Client: The target is the DUF4219 domain-containing protein from Araneus ventricosus.

Target sequence: MAESQARIEMLNKRNFEIWKLQMEAVLIKNDRFTYLSEVAPPPEPKEAYGSWKIEDSKTKADLILCIQPIELNLVKYCLTAKDMWETLESTYLSKGPARKTNLLKSLL

Starting minibinder: MTYEEFLDSDNGLYLILVSEAYSAEPLDEETKRFIYRAYLEEGNPYAAFLVWKARFEAREARRAAQ

This is the structural model for those sequences.
Amino acid sequence: MAESQARIEMLNKRNFEIWKLQMEAVLIKNDRFTYLSEVAPPPEPKEAYGSWKIEDSKTKADLILCIQPIELNLVKYCLTAKDMWETLESTYLSKGPARKTNLLKSLL
Amino acid sequence: MTYEEFLDSDNGLYLILVSEAYSAEPLDEETKRFIYRAYLEEGNPYAAFLVWKARFEAREARRAAQ
């Protein structure tokens, strides 16, 4: 089962765009892609929330396994896979070549 | 490397974070020290995770049988 030969390069400061595509494909294959964007359900009923939390935690584990340890401080306090994914996107897309917004205009 | 240095290191953070996510529970000190010793023996954080994962799964199997 844990065949480490399925190669995703671990996330580093230079490879976010390629890493994102590969990570999304892995999570689609594992049926966990929706946890990257899914809002946590209400805490009641407890059974539905508990089942969701287990899968969310497994999705967090899938992400962590593919992140270089030096980068993990960015996400160490994230409670959900969605929070981790959004943090990674906001950290690396704003530094990458995808410069779509004019945030500089809001800073003068 | 000491245990305290391990916990402050990038590889220590990696191992604690992934193991807490995998088990969906906080790790107690005994478990963290087990992971630390596995890391010293394996020299590779992923390999140390696999050692801990096997132990965790064996523990869960025994609990399910009782």

Consultant: All structures and outcomes here are computed predictions of the binding interface, not measurements.

Client: The first round puts Y46W into the binder. What happens?

Consultant: Predicted binding is far weaker. Y46, on the binder's fourth helix, rests against the target's L65, whereas the tryptophan variant cannot be placed reliably on the target. The larger double ring may fit poorly beside that leucine.

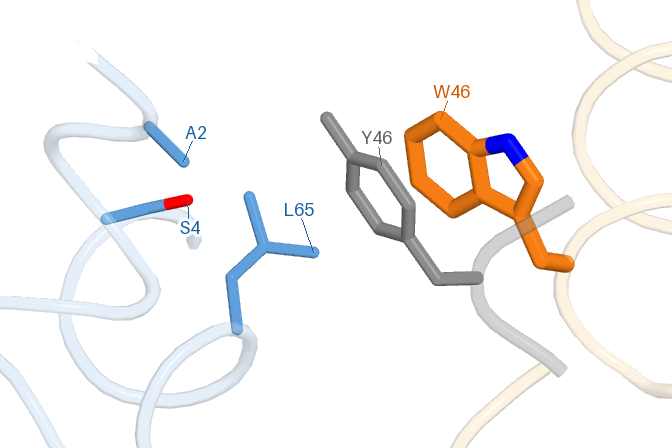
Y46W with target residues A2, S4 and L65; close-ups show the old side chain in gray, the new in orange and target residues in blue. Dashes in these pictures mark polar contacts in a single prediction; a bond that most other predictions lack is treated as absent in the text.

Client: What about A21Y, on the second helix?

Consultant: It is predicted to be strongly deleterious. A21 sits against the target's K60 and A61, and with tyrosine no dependable binding arrangement emerges. A spot that suits a methyl group probably lacks room for a ring.

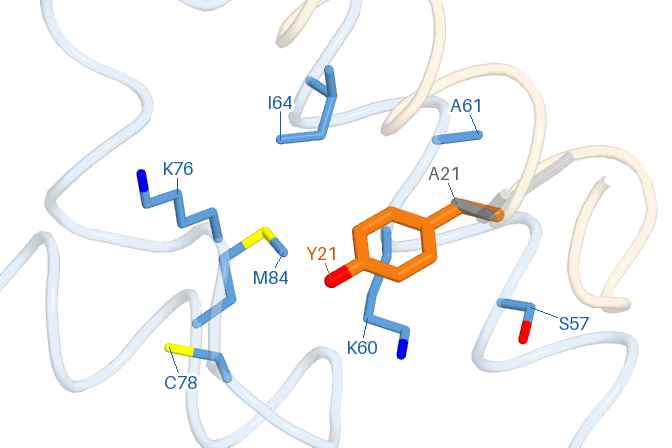
A21Y, with target residues including S57, K60, A61 and I64.

Client: And Y22V, next door?

Consultant: That is far inferior by the score. Y22 only grazes the target's A61, yet valine leaves the binder's placement uncertain. So light a contact does not explain so large a loss.

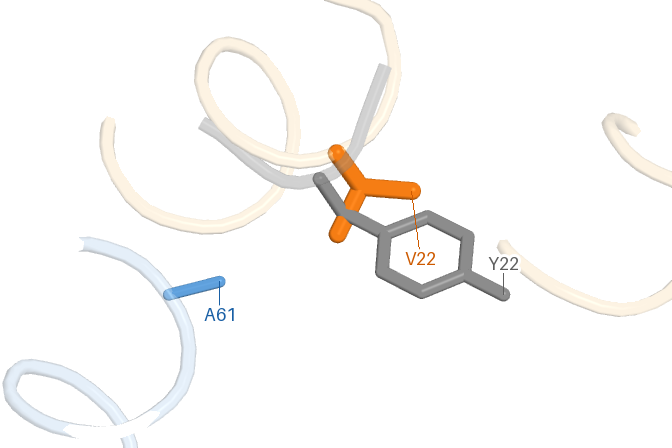
Y22V laid onto the earlier design's pose, beside target residue A61.

Client: How does F49L fare?

Consultant: It is expected to reduce affinity sharply. F49, on the fourth helix, leans on the target's L65, and the leucine variant yields no trustworthy complex. Both side chains are hydrophobic, so the ring's reach or flat shape may be what matters.

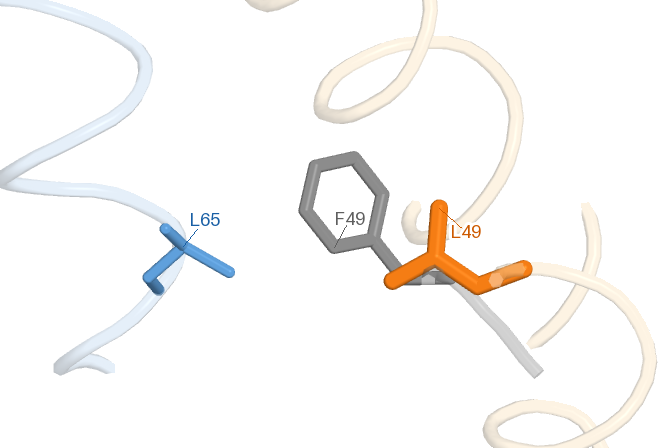
F49L beside target residue L65.

Client: What does V18A do?

Consultant: Predicted binding is much stronger, and this becomes the working design. V18, on the second helix, contacts the target's A61, I64 and L65. Alanine keeps I64 and L65 but gives up A61, while the binder's Y14 loses its contact with I64. The gain therefore comes with less contact. Perhaps the branched valine crowds the interface, or alanine, which favors helices, steadies this one.

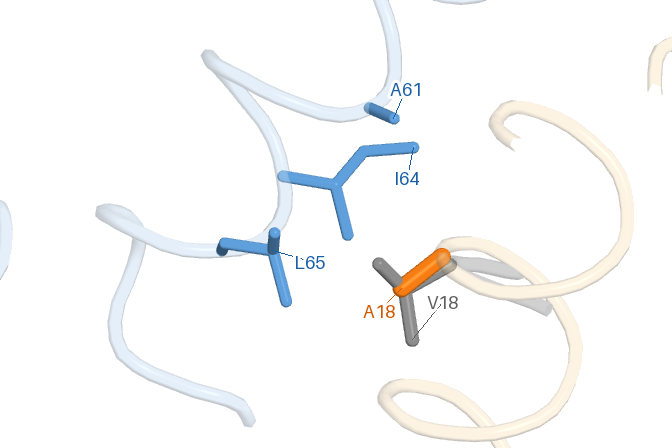
V18A with target residues A61, I64 and L65.

Client: With that carried forward, what about L17F?

Consultant: The variant is far inferior by the score. In the working design, L17 lies against the target's I64 and K76, but phenylalanine leaves the docking in doubt. A rigid ring may adapt less well than leucine to isoleucine and the hydrocarbon stem of lysine.

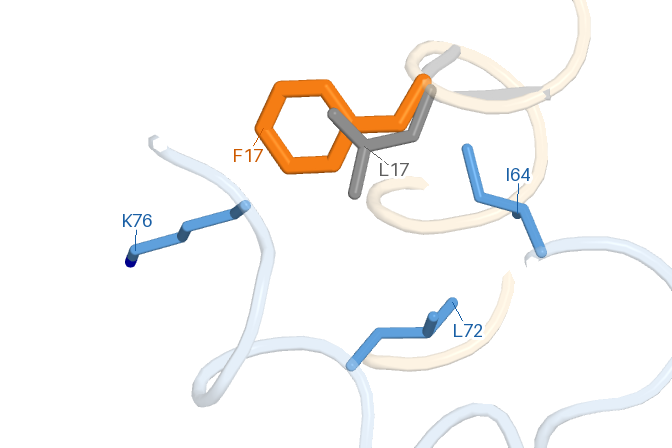
L17F laid onto the earlier design's pose, with target residues I64, L72 and K76.

Client: How does Y46L turn out?

Consultant: It is predicted to be highly deleterious. Tyrosine reaches the target's L65, while leucine makes no consistent contact with the target. Since tryptophan also loses, this position seems to prefer something close to tyrosine's size and shape.

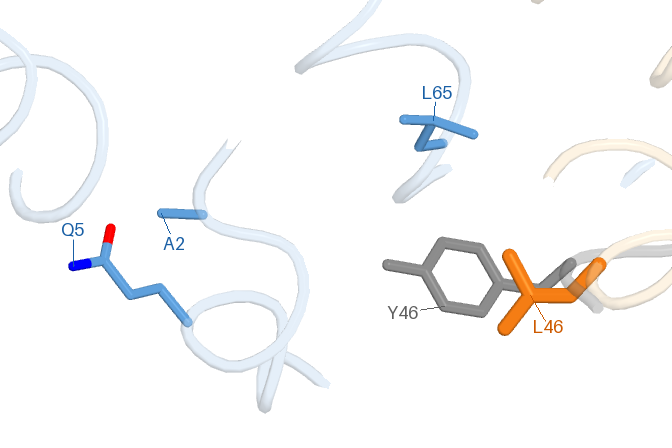
Y46L with target residues A2, Q5 and L65.

Client: And A21T?

Consultant: Expect a large drop in predicted affinity. Alanine's fit against the target's K60 and A61 gives way to an unreliable complex. Even threonine may be too bulky here, and its branching also suits a helix poorly.

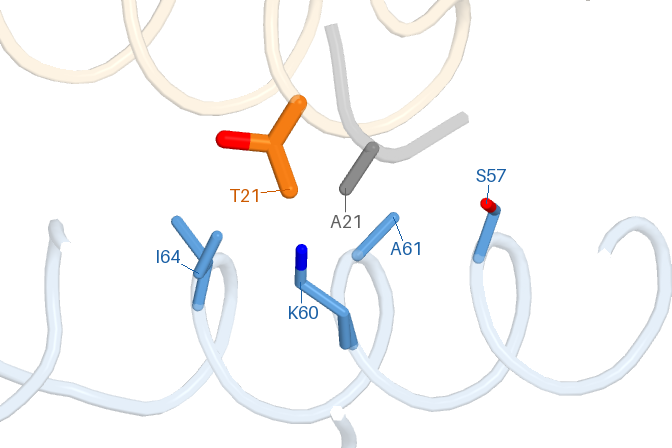
A21T with target residues S57, K60, A61 and I64.

Client: What comes of Y14L?

Consultant: Predicted binding is much weaker. Y14 contacts the target's M10, L65, P69 and L72 and hydrogen-bonds to the backbone of L65. Leucine keeps M10, L65 and L72 and adds I64, but loses P69 and the hydrogen bond. This suggests that hydrophobic contact alone serves this patch less well than a ring bearing a hydrogen-bond donor.

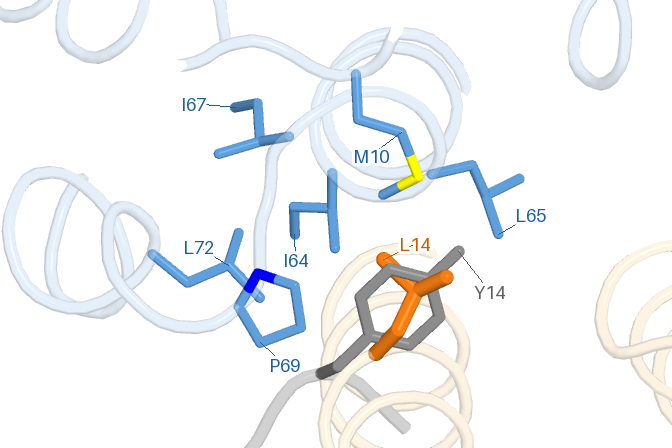
Y14L among target residues M10, I64, L65, I67, P69 and L72.

Client: The next round tries L13A. What is the result?

Consultant: It is expected to reduce affinity greatly. L13 spans the target's L72, N73 and K76, and with alanine the binder has no well-defined position. A methyl group is probably too short to cover that surface.

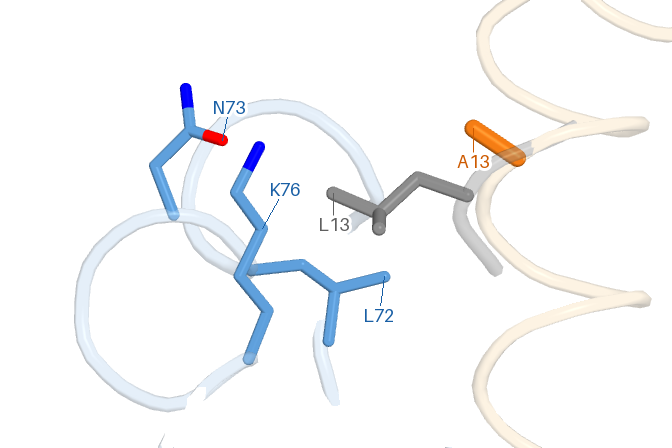
L13A with target residues L72, N73 and K76.

Client: What about A24F, in a binder loop?

Consultant: By the score, it is far inferior. A24 just brushes the target's I54 and S57, and phenylalanine gives no convincing bound structure. A light contact need not mean there is space to fill.

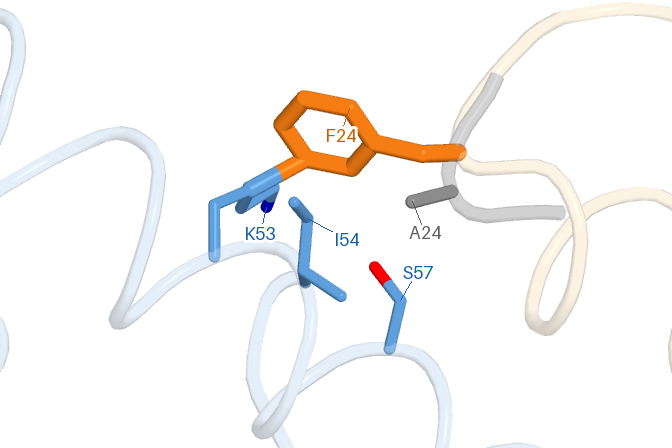
A24F with target residues K53, I54 and S57.

Client: And D10F?

Consultant: That mutation is predicted to be severely deleterious. D10, on the second helix, meets the target's P69 and I70, but with phenylalanine the binding arrangement is unresolved. Although those neighbors are nonpolar, the position may be exposed enough to favor a small polar residue.

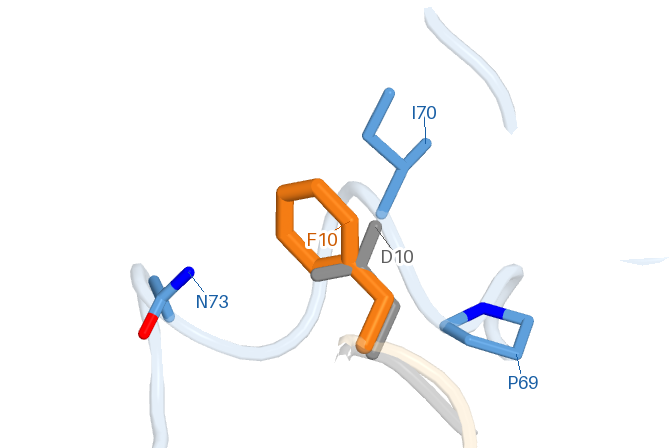
D10F laid onto the earlier design's pose, with target residues P69, I70 and N73.

Client: How does Y14W fare?

Consultant: It is expected to enhance affinity, and it joins V18A in the working design. Tryptophan keeps tyrosine's contacts with the target's M10, L65, P69 and L72 and adds I64. Hydrogen bonding moves from the backbone of L65 to that of I64 and I67. The broader ring plausibly covers this hydrophobic patch better while still offering the donor that leucine lacks.

Elsewhere, the binder's D10 gains a hydrogen bond to the target's N73, as does the backbone of binder A21 to target S57. Binder L17 loses target I64, and binder A18 loses both I64 and L65, so the benefit may partly reflect a resettling of the helix.

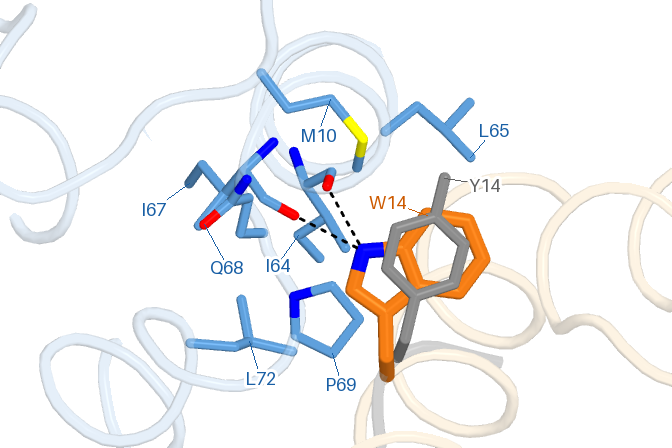
Y14W among target residues M10, I64, L65, I67, Q68, P69 and L72.

Client: On that design, what does A21H do?

Consultant: Predicted binding is far weaker. Histidine keeps the target's K60 and A61 and adds I64, and binder A18 regains target L65. However, the hydrogen bond from position 21's backbone to target S57 disappears, along with that from binder D10 to target N73. Extra bulk may displace the helix, consistent with the tyrosine and threonine results.

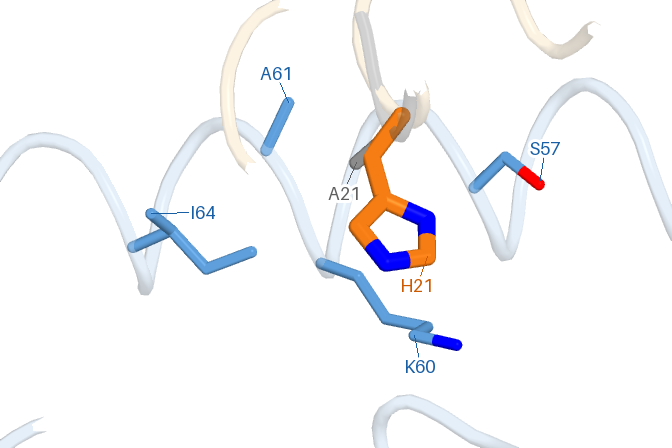
A21H with target residues S57, K60, A61 and I64.

Client: What about E20Q?

Consultant: It is predicted to be neutral, and the working design keeps E20. Glutamate and glutamine both merely skim the target's S57, so the charge here seems to matter little.

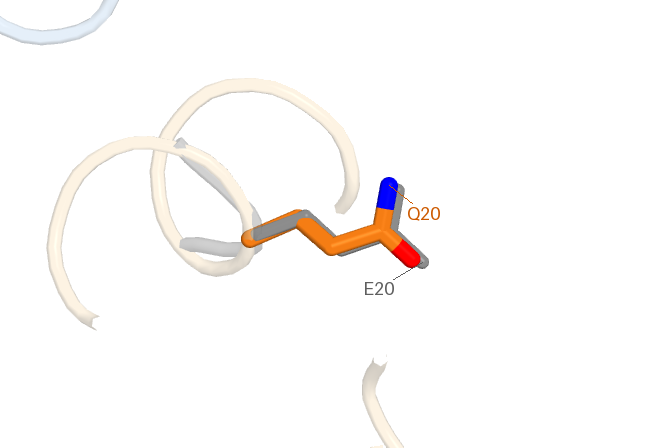
E20Q, with no target residue close enough to be drawn.

Client: And L13Y?

Consultant: It is far inferior by the score. L13 now rests on the target's N73 and K76, while the tyrosine variant cannot be positioned with any certainty. With alanine also losing, a medium-sized aliphatic side chain looks like the better fit.

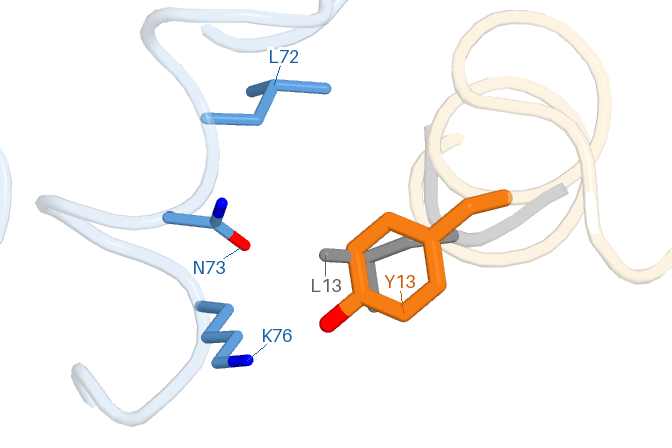
L13Y with target residues L72, N73 and K76.

Client: What happens with F49Y?

Consultant: Predicted binding is weaker, so F49 stays. Either ring contacts the target's L65, and binder A18 regains target I64 in the variant. These contacts do not explain the loss, though the added hydroxyl may be unwelcome in nonpolar surroundings.

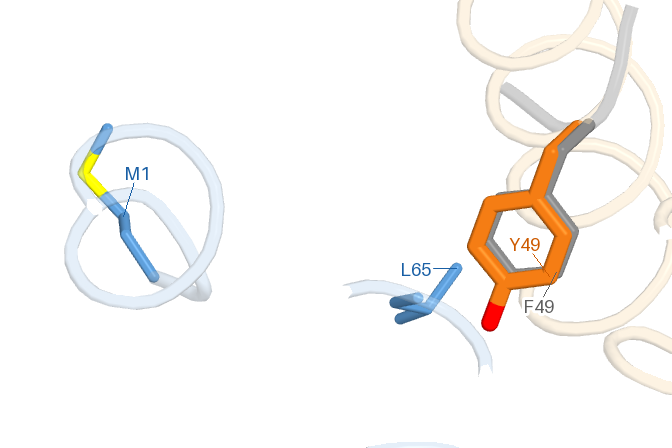
F49Y with target residues M1 and L65.

Client: Which design is best overall?

Consultant: V18A+Y14W, which is far superior to the start by the score and has a confidently predicted interface.

Final sequence: MTYEEFLDSDNGLWLILASEAYSAEPLDEETKRFIYRAYLEEGNPYAAFLVWKARFEAREARRAAQ

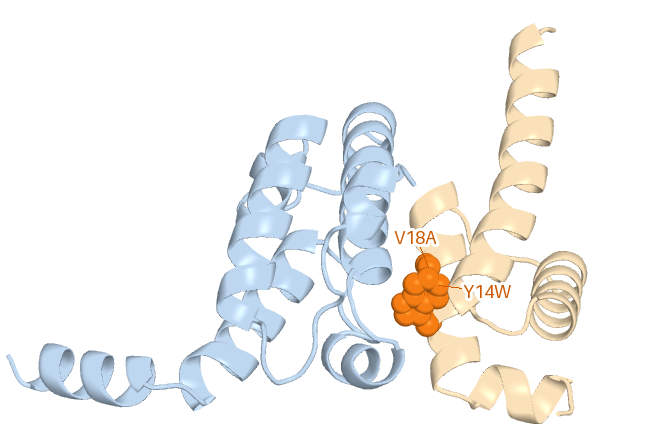
The whole final complex, with the target pale blue, the binder pale orange and the side chains changed by V18A+Y14W as orange spheres.

Client: So what does this target want from a binder?

Consultant: The predictions favor a helix lying close along the target's hydrophobic patch of M10, I64, L65, P69 and L72. Binder position 14 anchors it, preferably with tryptophan, which combines a broad ring with hydrogen bonding to the target backbone. Leucines suit binder positions 13 and 17, against the target's L72, N73 and K76. Alanine is favored at 18 and at 21, where the binder approaches the target's S57, K60 and A61.

Around that core, the predictions favor keeping binder D10 by target P69, I70 and N73, binder Y22 on target A61, binder A24 on target I54, and binder F49 on target L65. The binder's Y46 is also worth keeping, although it is not among the final design's main contacts.

They argue against enlarging binder positions 21 or 24, putting the tested aromatic rings at 10, 13 or 17, shortening L13, adding a hydroxyl at 49, or replacing the rings at 14, 22, 46 and 49 with smaller aliphatic groups. Among these mutations, added bulk pays only at position 14.